The target is a DUF2288 domain-containing protein from Pseudomonadota.

Target sequence: MQPIDPQADSQPDMDPLELERVKLNQETARIAWTELQRFFAQGTVIWVSADLDLVEMGQRFTRDDAQGVAAEMERGAIARVGDDQARAWLQADASLWALVVRPWILVQE

Starting minibinder sequence: SGEEERARAEARRKQEELKARAKEEARRKAEELARSGLSPEEIERRVAEFMRRLIREALELAEEHPGVNSIELLMFIYFLAEAILLYLKRKRAQ

Folding the sequences together gives this model.
């Protein structure tokens, strides 16, 4: 008589990319811009256009997908946060979606 | 393994060599453009061309040496392009 493993029967195999996406989604948080000032000063805060999926971009950073990242930079869909934007967010007391992919912090309005 | 350690060391060395050369080239480009008399629009085009060339070099290096941190190189190149444009903006304001 074979042992029955109901866990094996009820769980589909999850693709490693989907597992990574779930983890990154769980790590995505709403944070006040004022909490990111030291990272902005270090030049490690990256703005992500609202038209892009923040978690998907986090996957590109995690996997070192240089061509994908370069393409979005060239399109102007991601960029290092500059002084003008930082000042505007500070004045507005803005909160942003943030995802950490060390040493980068990806932020989205 | 010793072969893997040598490969990682080579990749880091190549990455640092590219960054050092790019930094020197950015300095020369900034001074060249400052003396050019070109319009702001043409300056932006020239900086974009400079940046695209370096991005291509970084991508080629990463293909050749899998231990290279490609995104770090891309962000460094982006920083250099911003630095050139900021320098030139200050020069025009004087």
């Amino acid at each position: 008589m074979q042992p029955i493993d109901p866990q094996a029967d009820s769980q589909p195999d999850m693709d490693p990319l989907e597992l990574e996406r779930v983890k990154l989604n769980q790590e995505t948080a709403r944070i006040a811009w004022t909490e990111l000032q030291r990272f902005f000063a270090q030049g490690t805060v990256i703005w992500v256009s609202a038209d892009l999926d923040l978690v998907e971009m986090g996957q590109r950073f995690t996997r070192d997908d240089a061509q994908g990242v370069a393409a979005e930079m060239e399109r102007g869909a991601i960029a290092r946060v500059g002084d003008d934007q930082a000042r505007a967010w500070l004045q507005a007391d803005a909160s942003l979606w943030a995802l950490v992919v060390r040493p980068w912090i990806l932020v989205q309005e | 393994s010793g072969e893997e350690e040598r490969a990682r060391a080579e990749a880091r060395r190549k990455q640092e060599e590219l960054k050092a050369r790019a930094k020197e080239e950015a300095r020369r480009k900034a001074e060249e453009l400052a003396r050019s008399g070109l319009s702001p629009e043409e300056i932006e085009r020239r900086v974009a061309e400079f940046m695209r060339r370096l991005i291509r070099e970084a991508l080629e290096l990463a293909e050749e040496h899998p231990g290279v941190n490609s995104i770090e190189l891309l962000m460094f190149i982006y920083f250099l392009a911003e630095a050139i444009l900021l320098y030139l903006k200050r020069k025009r304001a004087q």

All structures and binding effects here are model predictions, and experiments might show otherwise.

## Mutant 1

Problem: With R46->K in the binder's second helix, is binding tightened or loosened?

Solution: Seemingly neither, by prediction. Neither arginine nor lysine keeps in touch with the target, and the starting design remains the reference.

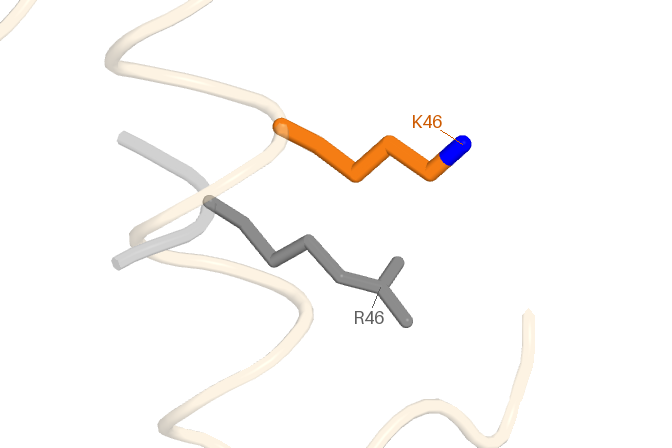
R46->K, with the old side chain gray and the new one orange; target residues, blue elsewhere, are too distant to appear. Here and below, any dashes link polar atoms that lie close in one sampled model; the text follows the consensus of the predictions, so the two can differ.

## Mutant 2

Problem: How does I71->Y, in the third helix, alter the way the binder recognises the target?

Solution: Predicted recognition worsens. I71 nestles against target F61, D64, V69 and W104, with a backbone hydrogen bond to D64. The mutant has no reliable bound arrangement, suggesting that this largely hydrophobic spot cannot accommodate a big ring with a polar tip.

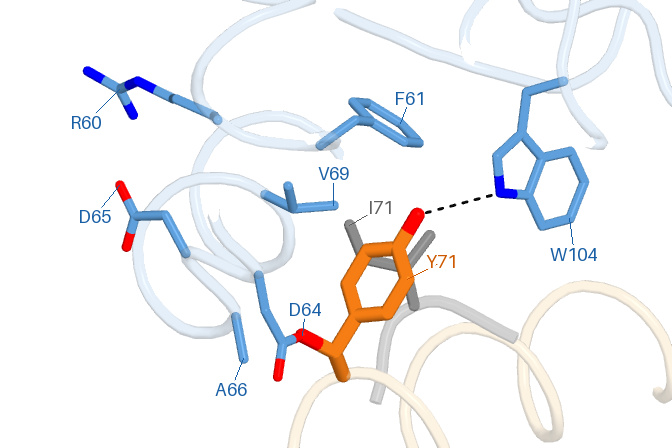
I71->Y among target F61, D64, V69 and W104.

## Mutant 3

Problem: Can you tell me whether S70->F improves or worsens binding?

Solution: Worsens it, the model predicts. Early in the third helix, S70 hydrogen-bonds to target D64 through both backbone and side chain, and touches target A66. Phenylalanine removes the hydroxyl and may crowd the target's loop, though the mutant's placement is uncertain.

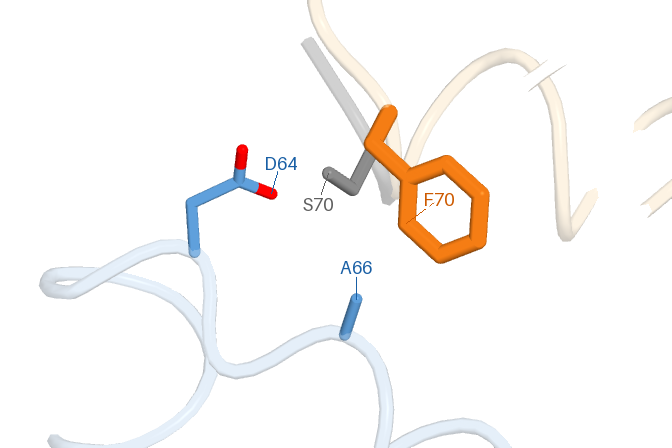
S70->F beside target D64 and A66.

## Mutant 4

Problem: With I71->L, is binding tightened or loosened?

Solution: Loosened, by the look of the prediction. Isoleucine's fit against target F61, V69 and W104 gives way to an uncertain complex. Leucine is similarly sized and hydrophobic, so shape probably matters here, as the tyrosine mutant also suggests.

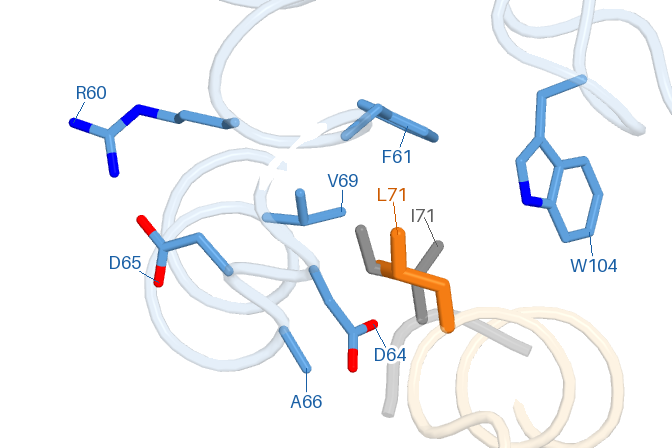
I71->L among target F61, D64, V69 and W104.

## Mutant 5

Problem: How does F79->G, in the third helix, alter recognition?

Solution: Predicted recognition improves, and this mutant becomes the reference. Both residues only graze target R80, so the contacts do not explain the gain.

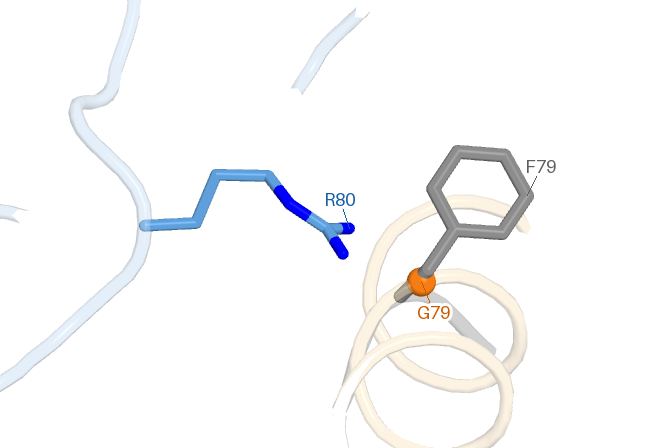
F79->G near target R80.

## Mutant 6

Problem: Does N69->R, in the loop before the third helix, improve or worsen binding?

Solution: Improves it in the model, and the replacement joins G79 in the reference. Either residue merely brushes target D64, but binder I71 now also meets target D65 and A66. A positive charge may help settle the binder against this acidic loop.

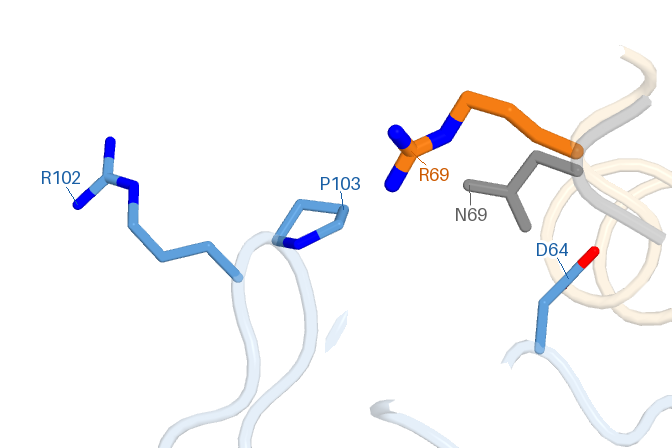
N69->R with target D64, R102 and P103.

## Mutant 7

Problem: With E72->F in the third helix, is binding tightened or loosened?

Solution: Greatly loosened, the model suggests. Glutamate hardly reaches target W104, whereas phenylalanine lies against it and target P103. Binder M75 gains a backbone hydrogen bond to target R80, but binder I71 leaves target D65. The ring may shift the helix unfavorably despite the added contacts.

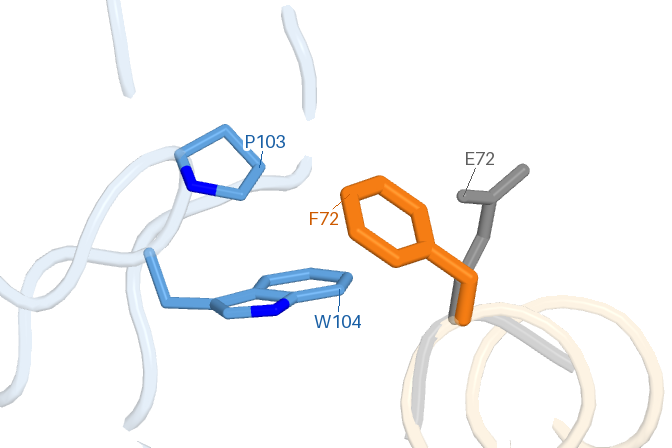
E72->F beside target P103 and W104.

## Mutant 8

Problem: How does M75->D alter the way the binder recognises the target?

Solution: Predicted recognition worsens sharply. From the third helix, M75 reaches target I46, F61, M73, R80 and W104. Aspartate yields no dependable complex, probably because a short, charged side chain cannot fill this mostly oily patch and is costly to bury.

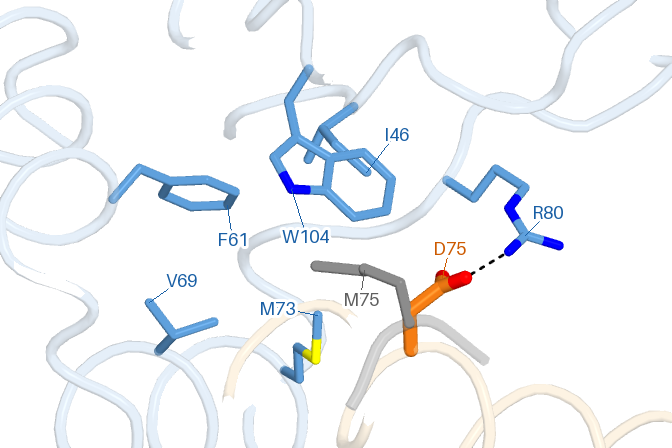
M75->D among target I46, F61, M73, R80 and W104.

## Mutant 9

Problem: Can you tell me whether M75->L improves or worsens binding?

Solution: Worsens it greatly, by prediction. Leucine keeps target I46, M73 and W104 but misses F61 and R80. Binder I71 loses target D65 and A66, while binder S70 and L74 pick up A66. Hydrophobicity alone seems insufficient without methionine's reach and flexibility.

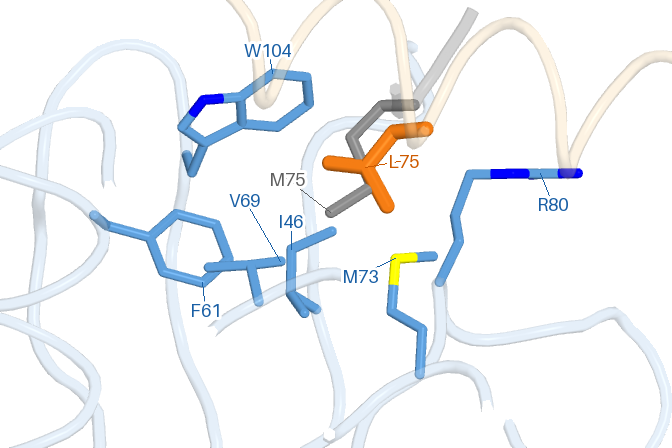
M75->L among target I46, F61, M73, R80 and W104.

## Mutant 10

Problem: With S70->G, is binding tightened or loosened?

Solution: Greatly tightened in the model, so the reference now carries G70 alongside R69 and G79. The side-chain hydrogen bond to target D64 goes, the backbone one stays, and binder L59 gains target A70. Given phenylalanine's poor showing here, minimal bulk probably allows a closer approach.

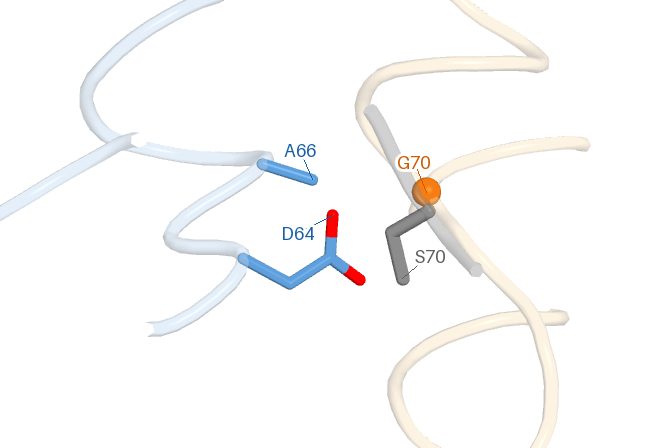
S70->G beside target D64 and A66.

## Mutant 11

Problem: How does I55->V, in the second helix, alter recognition?

Solution: Predicted recognition is essentially unchanged. Isoleucine makes no lasting contact and valine only skims target A70. The reference keeps I55.

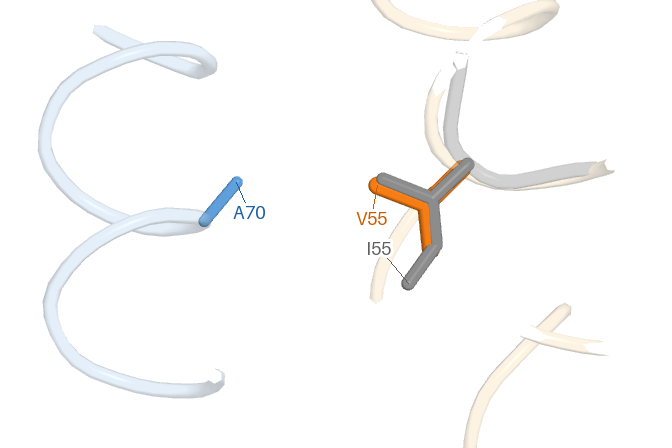
I55->V near target A70.

## Mutant 12

Problem: Does L74->F, in the third helix, improve or worsen binding?

Solution: Worsens it greatly, as modelled. Leucine rests on A66, V69 and A70 of a target helix, and phenylalanine trades A66 for M73. Binder L59 also loses target A70, and binder M75 loses target F61, suggesting that the ring props the surfaces apart.

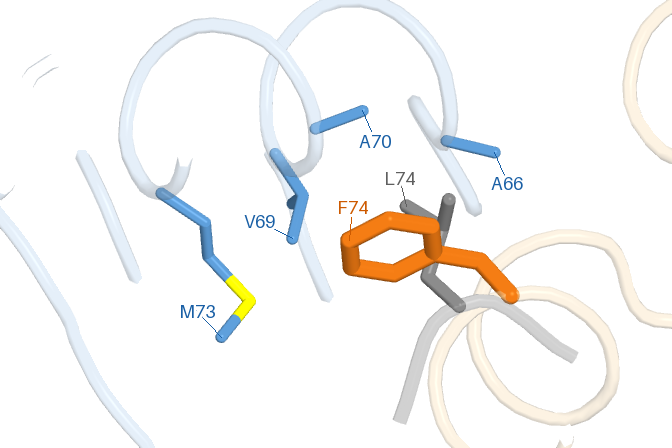
L74->F against target A66, V69, A70 and M73.

## Mutant 13

Problem: With E82->W in the third helix, is binding tightened or loosened?

Solution: Loosened, by the look of the model. Glutamate lies against target R80 and forms a salt bridge with it. Tryptophan cannot supply that charge pairing and finds no steady partner of its own.

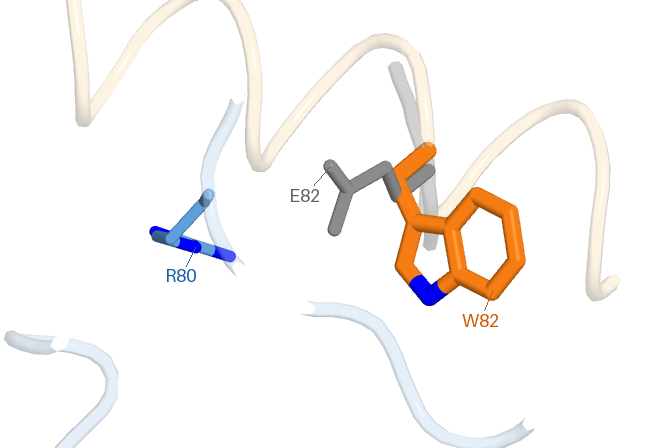
E82->W near target R80.

## Mutant 14

Problem: How does A93->S alter recognition of the target?

Solution: Predicted recognition stays about the same. At the far end of the third helix, neither residue engages the target, and the reference keeps alanine.

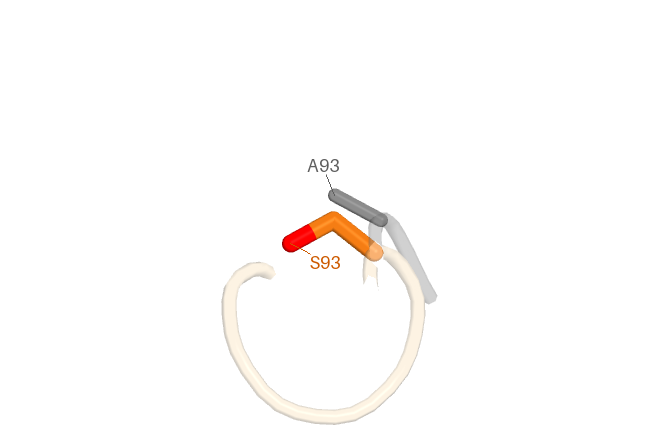
A93->S, with no target residue near enough to draw.

## Mutant 15

Problem: Can you tell me whether E63->K improves or worsens binding?

Solution: Neither; it looks neutral in the model and is not kept. The charge reverses, but this second-helix position has no persistent target contact either way.

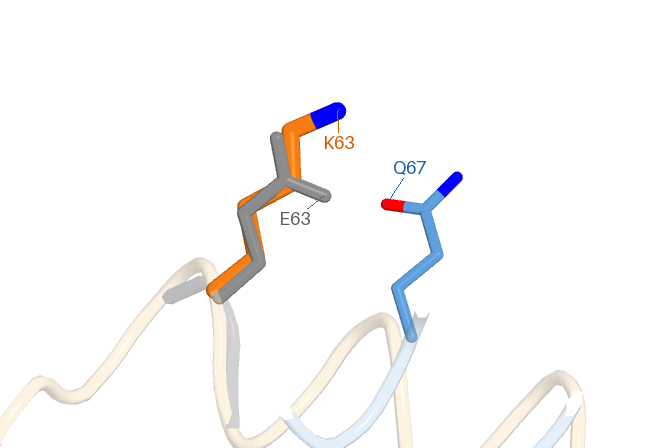
E63->K near target Q67.

## Mutant 16

Problem: With L59->F, is binding tightened or loosened?

Solution: Loosened, the prediction suggests. From the second helix, leucine covers target A66, Q67 and A70. Phenylalanine keeps A66 and Q67 but loses A70, perhaps because a rigid ring follows this helical surface less well.

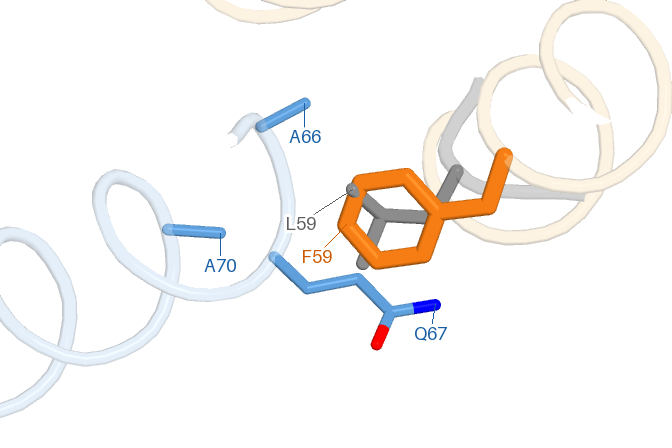
L59->F beside target A66, Q67 and A70.

## Mutant 17

Problem: How does I55->L alter recognition?

Solution: Modelled recognition is about unchanged, and the reference stands. Neither side chain holds on to the target, which, with the valine result, suggests a peripheral position.

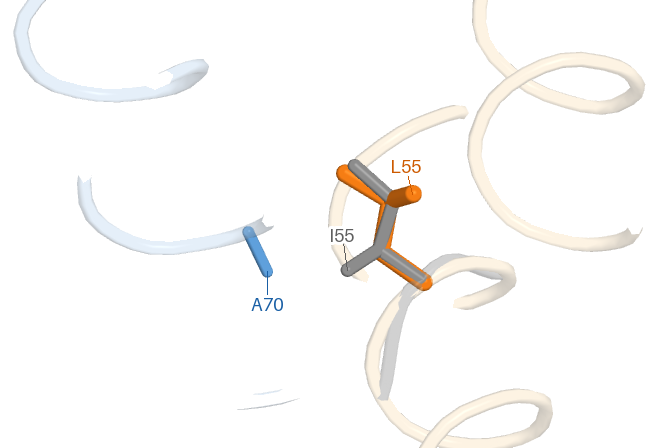
I55->L near target A70.

## Mutant 18

Problem: Does M75->D improve or worsen binding now that the reference carries G70?

Solution: Worsens it again, by prediction. Aspartate makes a salt bridge and a backbone hydrogen bond to target R80 and still touches W104, but abandons I46, F61 and M73. Binder E82 loses its own bridge to R80, and binder I71 loses target D65. The new polar bonds apparently cannot repay these losses.

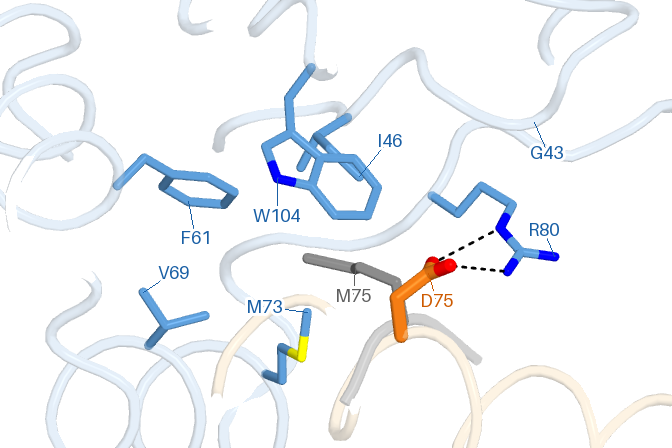
M75->D with target I46, F61, M73, R80 and W104.

## Mutant 19

Problem: With Y78->N in the third helix, is binding tightened or loosened?

Solution: Seemingly neither, in the model. Tyrosine leans on target M73. Asparagine keeps that contact, touches target R80 and hydrogen-bonds to its backbone, possibly offsetting the missing ring. The reference retains Y78.

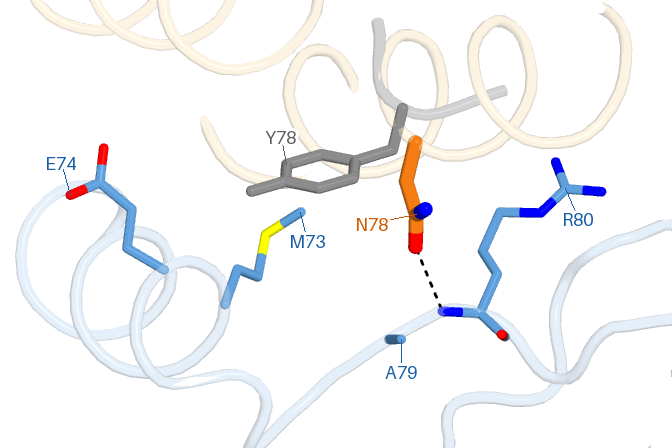
Y78->N among target M73, E74, A79 and R80.

## The overall picture

The best design is N69->R + S70->G + F79->G, with a confidently modelled interface and much better predicted binding than the start.

Its sequence: SGEEERARAEARRKQEELKARAKEEARRKAEELARSGLSPEEIERRVAEFMRRLIREALELAEEHPGVRGIELLMFIYGLAEAILLYLKRKRAQ

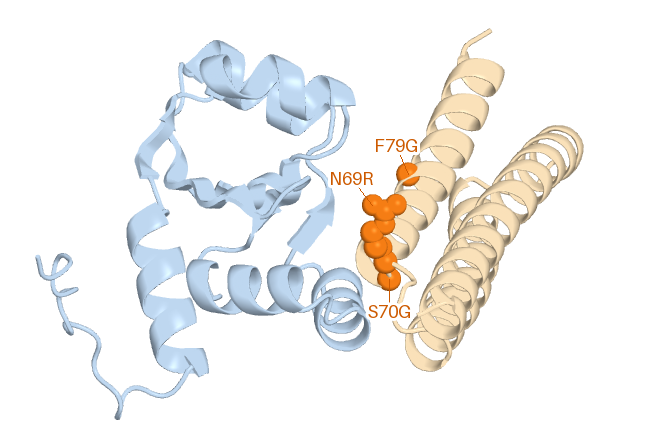
The final complex, with the target pale blue, the binder pale orange and the replacements N69->R + S70->G + F79->G as orange spheres.

The predictions favor a closely fitted hydrophobic face on the binder. Isoleucine at 71 meets target F61, V69 and W104, and a long, flexible methionine at 75 spans target I46, F61, M73 and W104. Leucines at 59 and 74 cover the target helix around A66 and A70.

Around that face, they favor backbone hydrogen bonds from binder G70 and I71 to target D64, and glutamate at 82 to pair with target R80. Binder R69 and G79 are preferred despite little direct contact. Position 78 accepts tyrosine or asparagine, and positions 46, 55, 63 and 93 tolerate the replacements tried.

The predictions argue against aromatic bulk at binder positions 59, 70, 71, 72, 74 and 82, against aspartate at 75, and even against a seemingly conservative leucine at 71 or 75.